# Mutating a nanobody against a bacterial short-chain dehydrogenase/reductase

The target is a bacterial short-chain dehydrogenase/reductase, possibly a single domain of it.

Target sequence: MSINVTGKVIVITGASSGLGDATARHLAAQGARVVLGAWRLERIEAVAEAIRADGGEALALKTDVTRADQVKALVRLAVDSFGRVDVMINNAGLMPHSPLVRPTRQEL

Starting nanobody, numbered sequentially like the target: EVQLVESGGGLVQAGGSLRLSCVASGIDYDLYVMAWYRQPPGNERDWVATISSKVKYYADSVKGRFTVSRDNAKNTLYLQMNSLEPEDTATYYCWDPQNAIWGQGTLVTVSS

A model of the two together, with the target as the first chain:
């Protein structure tokens, strides 16, 4: 049995890549609300629209993951709009990351 | 190059209405994600509403009373505030999260 993500809020960087796109759609299909950050806005907005067309919830924000202020803005968007962040997946492709990051209150 | 200028604040009686505007320069008409915040006197800045191209979200305290909207032809974000309460007294700011830019704020005072 997979981990239940229903009702969880998941922030995904690098969401315009094939892996990030597939991850976002899969998690949303499992009931997660997803917030997508990547440089190419049109691509992550298309992913968000596809998720919403299937009845899910998604937001997209153009994000340069090398800029801490923009990553903080992405997390702030998720906390404000969806009330929480449970999981952060860093899938930007610029640097290898662990897929799980939890924001601290001080960073917000 | 992005600038945000709020207007429309003022003094209003409890139960009344106001419409705030935020004019954005340097942003395309199909604005991406924008938000309204407010800072009550002596308090932290609180989130009020978020608008994306397709969806809107509201803080519980304003849901049903406030409506965020935009007019892409005028490059303007709006906050319609109805059924105002004294607790809504605050300086209201618009926020562009992509550019990390705040407006200067517009003061709303709701008297009892």
């Amino acid at each position: 049995m997979s981990i239940n993500v229903t009702g969880k809020v998941i922030v995904i960087t690098g969401a315009s890549s094939g892996l990030g796109d597939a991850t976002a759609r899969h998690l949303a299909a499992q009931g997660a609300r997803v917030v997508l950050g990547a440089w190419r806005l049109e691509r992550i907005e298309a992913v968000a629209e596809a998720i919403r067309a299937d009845g899910g919830e998604a937001l997209a924000l153009k994000t340069d993951v090398t800029r801490a202020d923009q990553v903080k803005a992405l997390v702030r968007l998720a906390v404000d709009s969806f009330g929480r962040v449970d999981v952060m997946i860093n899938n930007a492709g610029l640097m290898p990351h662990s897929p799980l990051v939890r924001p601290t209150r001080q960073e917000l | 190059e992005v600038q945000l200028v709020e207007s429309g604040g003022g003094l209003v009686q409890a139960g009344g209405s106001l419409r705030l505007s935020c004019v954005a320069s340097g942003i395309d008409y199909d604005l991406y994600v924008m938000a309204w915040y407010r800072q009550p006197p002596g308090n932290e800045r609180d989130w009020v509403a978020t608008i994306s191209s397709k969806v809107k979200y509201y803080a519980d305290s304003v849901k049903g009373r406030f409506t965020v909207s935009r007019d892409n032809a005028k490059n303007t974000l709006y906050l319609q505030m109805n059924s105002l309460e004294p607790e809504d007294t605050a300086t209201y700011y618009c926020w562009d999260p992509q550019n990390a830019i705040w407006g200067q704020g517009t003061l709303v005072t709701v008297s009892s």

All structures and binding changes described here were predicted by computer, and none was measured experimentally.

## The CDRs over the target's strand

The first variant put leucine in place of Val55 in the nanobody's CDR2, and the predicted effect was strongly negative. Valine had only grazed the target's Arg52 and Leu59. With leucine, no reliable complex emerged, perhaps because the longer side chain lacked room.

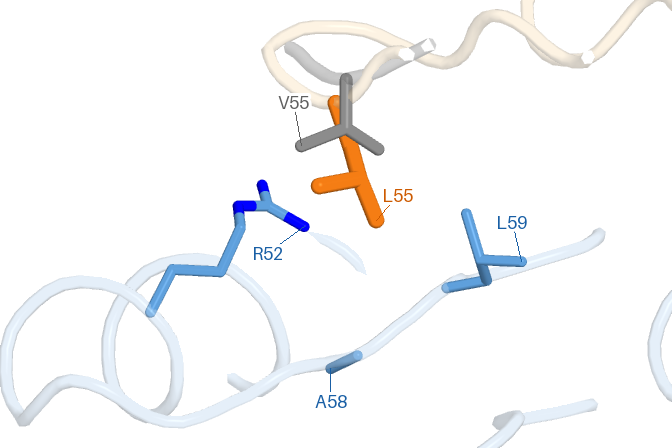
Leucine in place of Val55 near Arg52 and Leu59, with the old side chain in gray, the new one in orange and target residues in blue. Here and below, any dashes link polar atoms that lie close in one sampled model; a bond that most other predictions lack is treated as absent in the text.

Phenylalanine in place of Val33, in CDR1, also had a large negative predicted effect. Valine had rested against the target's Leu77, whereas this variant found no dependable binding position. A ring may have been too bulky for that hydrophobic contact.

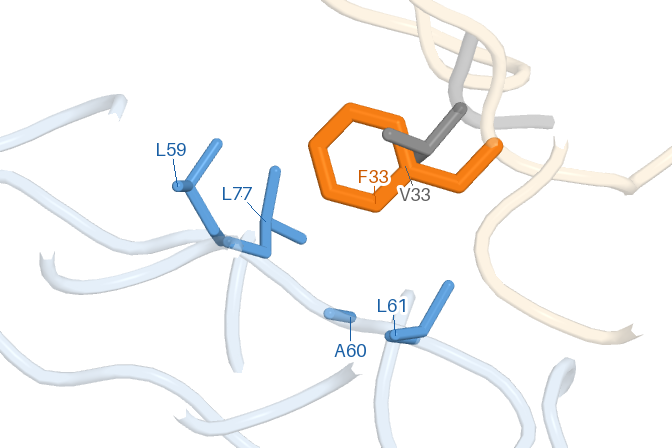
Phenylalanine in place of Val33, near the target's Leu61 and Leu77.

With leucine in place of Tyr57 in CDR2, the prediction was sharply negative. Tyrosine had lain against the target's Leu59, Ser81 and Phe82, spanning strand and helix. The complex became uncertain without it, suggesting that hydrophobicity alone could not replace the flat, hydroxyl-bearing ring.

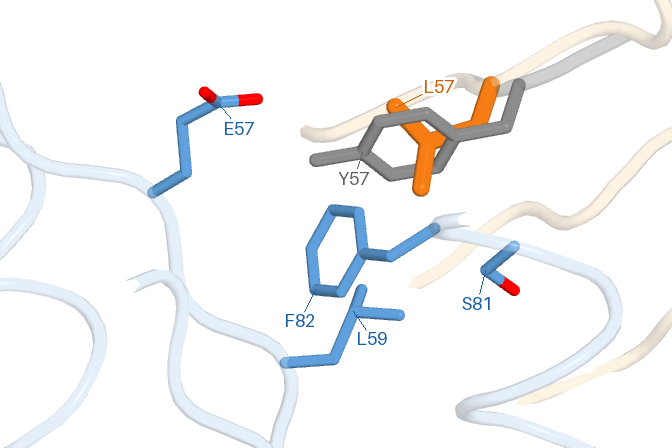
Leucine in place of Tyr57, beside the target's Leu59, Ser81 and Phe82.

Another variant combined phenylalanine in place of Tyr32, leucine in place of Val33 and threonine in place of CDR3's Gln98, with a strongly negative predicted effect. The original residues had contacted the target's Leu41, Leu77 and Lys62, respectively. No trustworthy arrangement remained to show which mutation mattered.

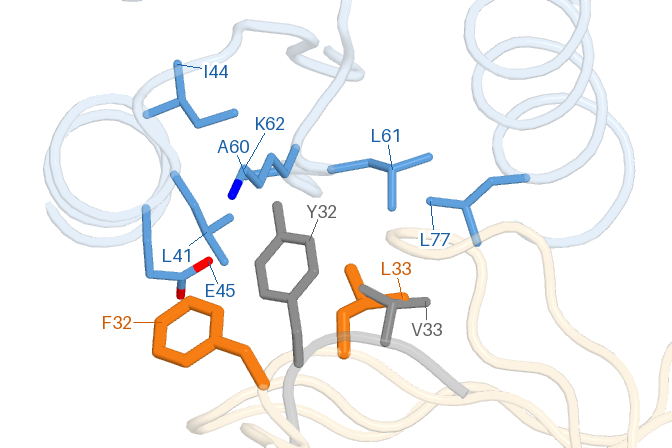
Phenylalanine in place of Tyr32 and leucine in place of Val33, near the target's Leu41 and Leu77.

## CDR2 and the helix carrying Glu45, Glu49 and Arg52

Serine in place of Lys54 had a positive predicted effect and became the baseline, the design on which further mutations were made. Lysine had leaned on the target's Glu49 and Arg52, while serine hydrogen-bonded to both. The nanobody's Ser53 also gained a hydrogen bond to Glu49, and its Tyr37 one to Arg76. A small, neutral hydroxyl probably suited this mixed-charge patch better than a positive charge beside arginine.

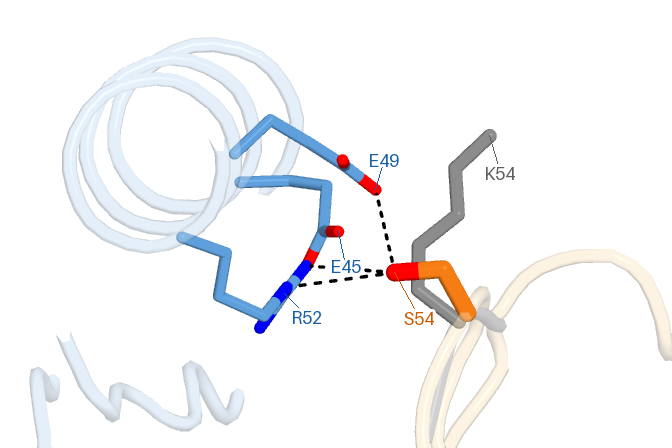
Serine in place of Lys54, facing the target's Glu49 and Arg52.

Methionine in place of Leu31, proline in place of Ser54 and asparagine in place of Tyr57 together gave a strongly negative prediction. The complex could not be placed with confidence. The mutations altered a contact with the target's Leu41, removed the hydroxyl bonded to Glu49 and Arg52, and took the ring off Leu59 and Phe82. Any of these could have contributed.

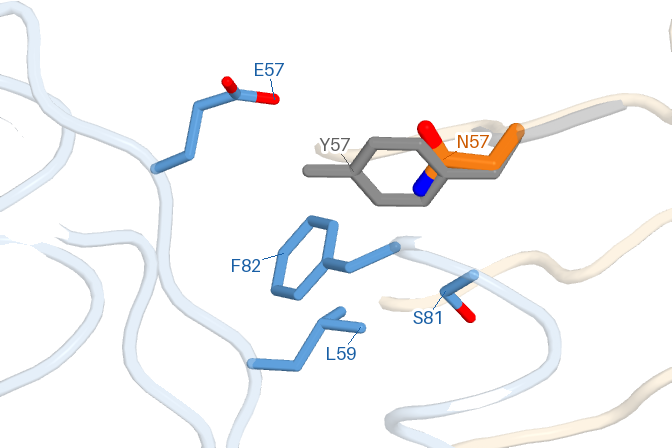
Asparagine in place of Tyr57, laid onto the earlier design's pose near the target's Leu59, Ser81 and Phe82.

For glutamine in place of the nanobody's Ser52, the predicted effect was positive. Serine had scarcely reached the target's Leu59. Glutamine packed against Glu45, Leu59 and Ala60, and hydrogen-bonded to Glu45, Arg52 and the Ala60 backbone. Its length and its amide, both donor and acceptor, apparently let it bridge helix and strand. The nanobody's Ser53 and Ser54 lost their bonds to Glu45 and Arg52, respectively, but this variant became the baseline.

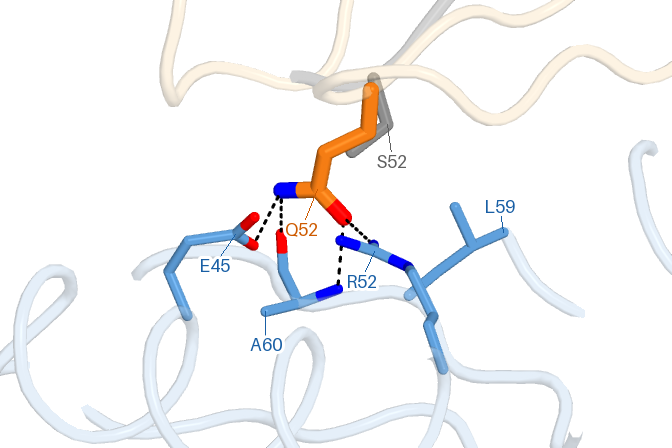
Glutamine in place of Ser52, among the target's Glu45, Arg52, Leu59 and Ala60.

## CDR2 and CDR3 across the interface

Alanine in place of Val55, paired with leucine in place of CDR3's Ala100, came out positive in the prediction, and both were kept. Alanine preserved the packing that valine by then made on the target's Arg52. Leucine reached Asp69, where Ala100 had had no stable partner. Contact with the target's Leu59 passed from the nanobody's Gln52 to Thr50. Less crowding in CDR2 or more surface in CDR3 could explain the gain.

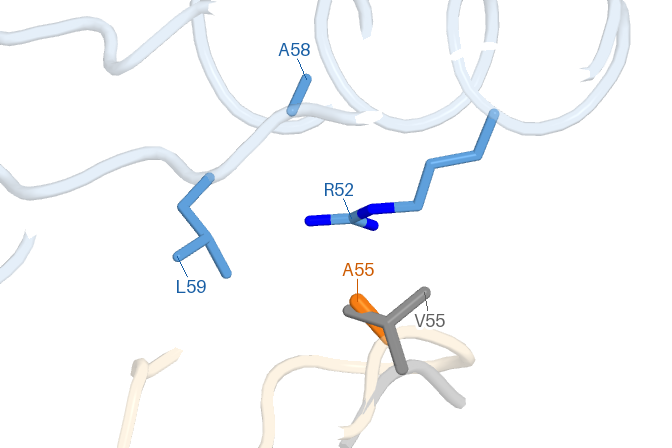
Alanine in place of Val55, near the target's Arg52 and Leu59.

The next variant carried asparagine in place of Ser53, lysine in place of Ser54 and phenylalanine in place of Tyr57. Its predicted effect was negative. Asparagine kept the hydrogen bond to the target's Glu49, but lysine held no lasting contact. Phenylalanine retained the ring's packing while lacking the hydroxyl that, in the baseline, bonded to the target's Glu57. In CDR1, Leu31 left Leu41 and Glu42, and Val33 left Leu77, so the cost may have been spread out.

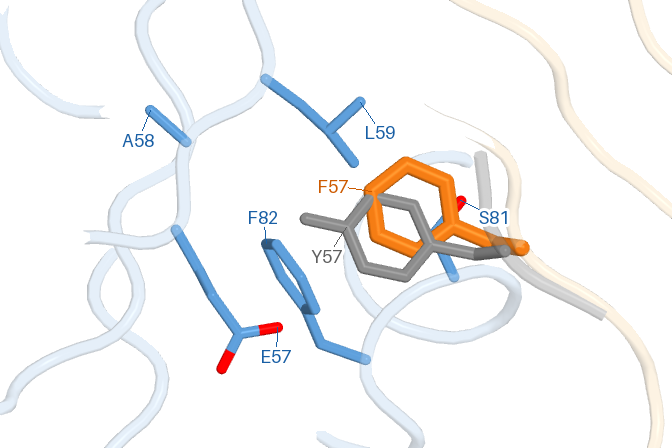
Phenylalanine in place of Tyr57, beside the target's Glu57, Leu59 and Phe82.

Threonine in place of Asp28, glycine in place of Ser53 and alanine in place of Gln98 produced a positive predicted effect and a new baseline. The contacts did not explain it. Position 28 had no steady partner before or after, and glycine gave up the bond to the target's Glu49. Glutamine had packed on Leu61 and Lys62 and bonded to the Lys62 backbone, whereas alanine only brushed those residues and Gln70.

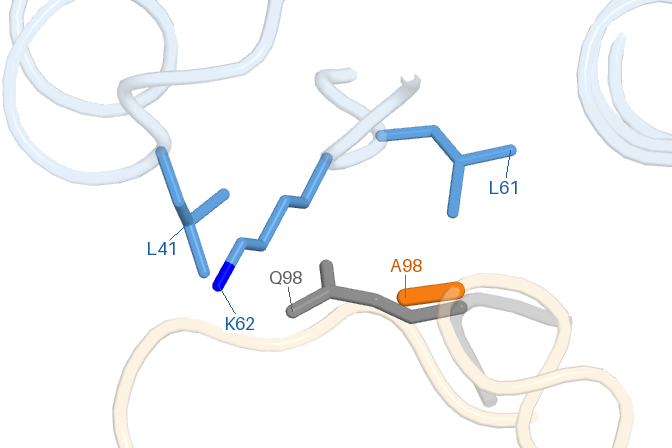
Alanine in place of Gln98, near the target's Leu61 and Lys62.

With tryptophan in place of Tyr57 and phenylalanine in place of Leu100, the prediction turned strongly negative. Tryptophan kept the packing but lost the bond to the target's Glu57. Phenylalanine extended its contacts beyond Asp69 to Gln70 and Ala73. Meanwhile, the nanobody's Leu31 and Tyr32 both left Leu41, with Tyr32 moving to Glu45, Glu49 and Arg52. The larger rings may have displaced CDR1, at a cost the new contacts did not repay.

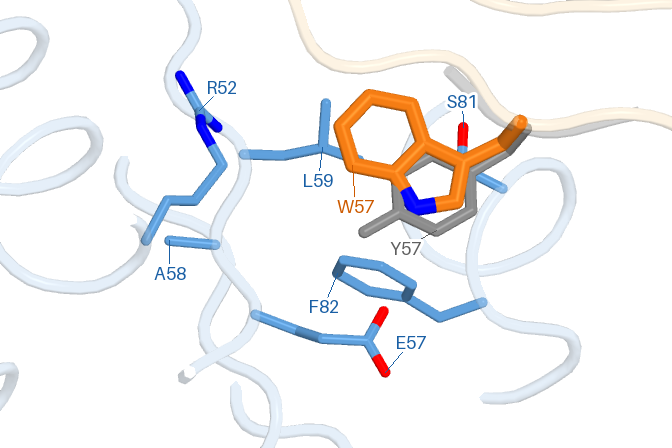
Tryptophan in place of Tyr57, near the target's Glu57, Leu59 and Phe82.

## Around the target's Leu41, Leu59, Leu61 and Leu77

A variant with tryptophan in place of Val33, phenylalanine in place of Ser54 and methionine in place of Pro97 had a large negative predicted effect. Val33 had contacted the target's Leu61 and Leu77, Pro97 had also met Leu61, and Ser54 had lightly touched Arg52. No credible complex was obtained, plausibly because of the added bulk.

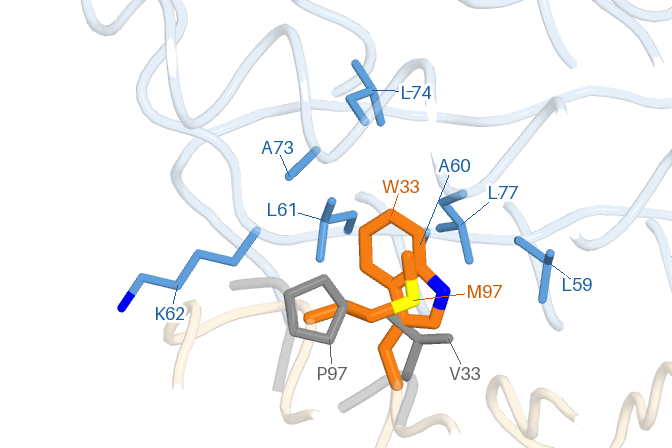
Tryptophan in place of Val33 and methionine in place of Pro97, laid onto the earlier design's pose near the target's Leu61 and Leu77.

Phenylalanine in place of Tyr32, isoleucine in place of Val33 and leucine in place of Pro97 were also strongly negative in the prediction. Phenylalanine stayed on the target's Leu41. Isoleucine kept Leu77 but traded Leu61 for Leu59, and leucine moved from Leu61 to Leu77. Neither position now touched Leu61, suggesting that shape mattered here as well as hydrophobicity.

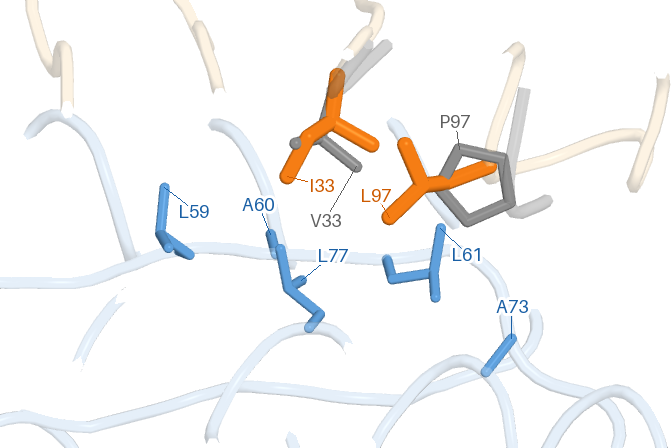
Isoleucine in place of Val33 and leucine in place of Pro97, near the target's Leu59, Leu61 and Leu77.

When tryptophan went in place of Tyr32, arginine in place of Pro97 and tyrosine in place of Ala98, the predicted effect was heavily negative. The old residues had met the target's Leu41 and Leu61, with alanine barely involved, and the variant had no well-defined binding position. Crowding, or a charge against Leu61, could have been responsible.

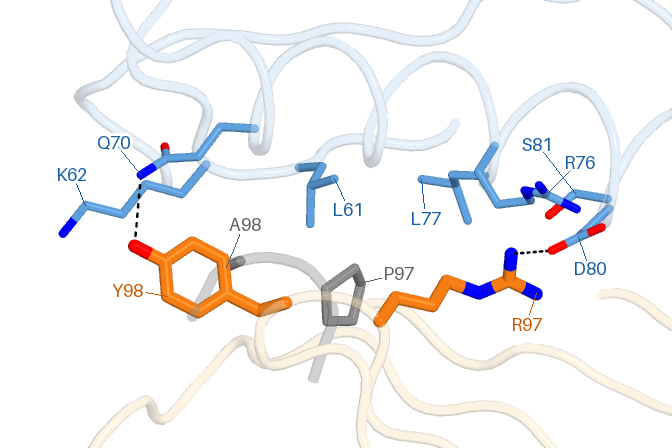
Arginine in place of Pro97 and tyrosine in place of Ala98, near the target's Leu61, Lys62 and Gln70.

A strongly negative prediction followed from phenylalanine in place of Leu31, glycine in place of Tyr32 and valine in place of Gln52. Both CDR1 positions lost the target's Leu41, and position 31 also lost Glu42 and Glu45. Valine touched Leu59 but could not reproduce glutamine's bond to the Ala60 backbone. The nanobody's Tyr57 lost its bond to the target's Glu57 too. New packing by Tyr37 and Trp95 on the target's other helix apparently did not compensate.

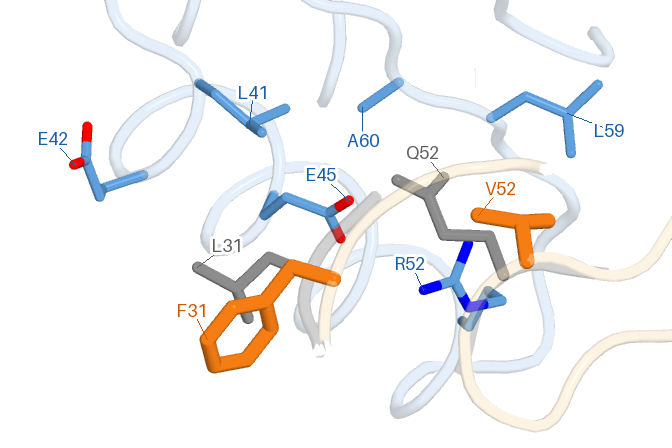
Valine in place of Gln52 and phenylalanine in place of Leu31, near the target's Leu41, Glu45 and Ala60.

Tryptophan in place of Tyr32, serine in place of Thr50 and lysine in place of Ser54 had a negative predicted effect. Tryptophan lost the contact with the target's Leu41, and lysine found no consistent partner. Serine kept the hydrogen bond to Ser81 but no longer packed on Leu59, probably because it lacked threonine's methyl group.

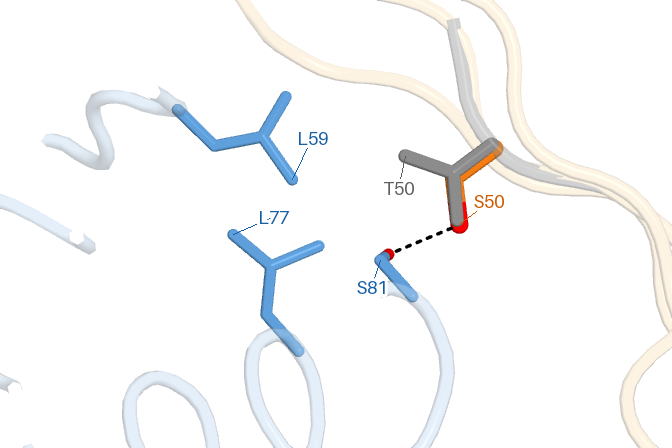
Serine in place of Thr50, near the target's Leu59 and Ser81.

## The whole interface

The best design carried Thr28, Gln52, Gly53, Ser54, Ala55, Ala98 and Leu100. Its interface was confidently modelled, and its predicted binding was far better than that of the starting nanobody.

Final sequence: EVQLVESGGGLVQAGGSLRLSCVASGITYDLYVMAWYRQPPGNERDWVATIQGSAKYYADSVKGRFTVSRDNAKNTLYLQMNSLEPEDTATYYCWDPANLIWGQGTLVTVSS

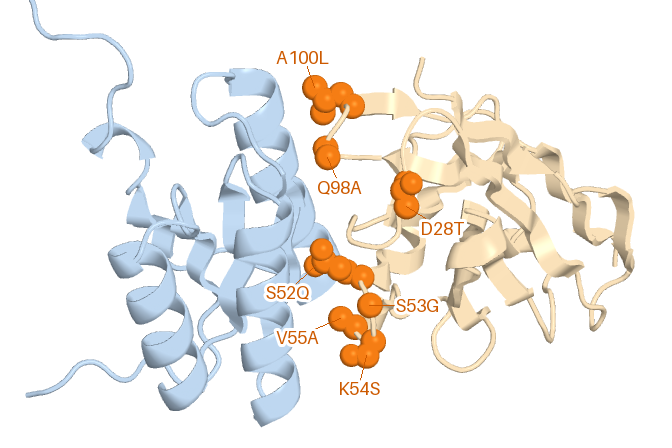
The final complex, with the target in pale blue, the nanobody in pale orange and side chains that differ from the start as orange spheres.

The predictions favored compact hydrophobic residues over the target's central leucines, with Val33 on Leu61 and Leu77, and Pro97 on Leu61. The nanobody's Leu31 and Tyr32 covered Leu41, and Leu100 reached Asp69. Framework residues Tyr37 and Trp47 met the target around Asp80, although neither was mutated.

In CDR2, the predictions favored side chains that both packed and hydrogen-bonded. Tyr57 covered the target's Leu59 and Phe82 while bonding to Glu57. Gln52 reached Glu45 and the Ala60 backbone, and Thr50 linked Leu59 with Ser81. Small, uncharged residues suited positions 53 to 55.

The clearest mutations to avoid, each tested alone, were phenylalanine at nanobody position 33 and leucine at 55 or 57, while lysine at 54 fared worse than serine. Evidence from combined mutations was less direct, but the predictions also disfavored variants that enlarged Pro97, put a bigger ring at 57 or pulled CDR1 away from the target's Leu41.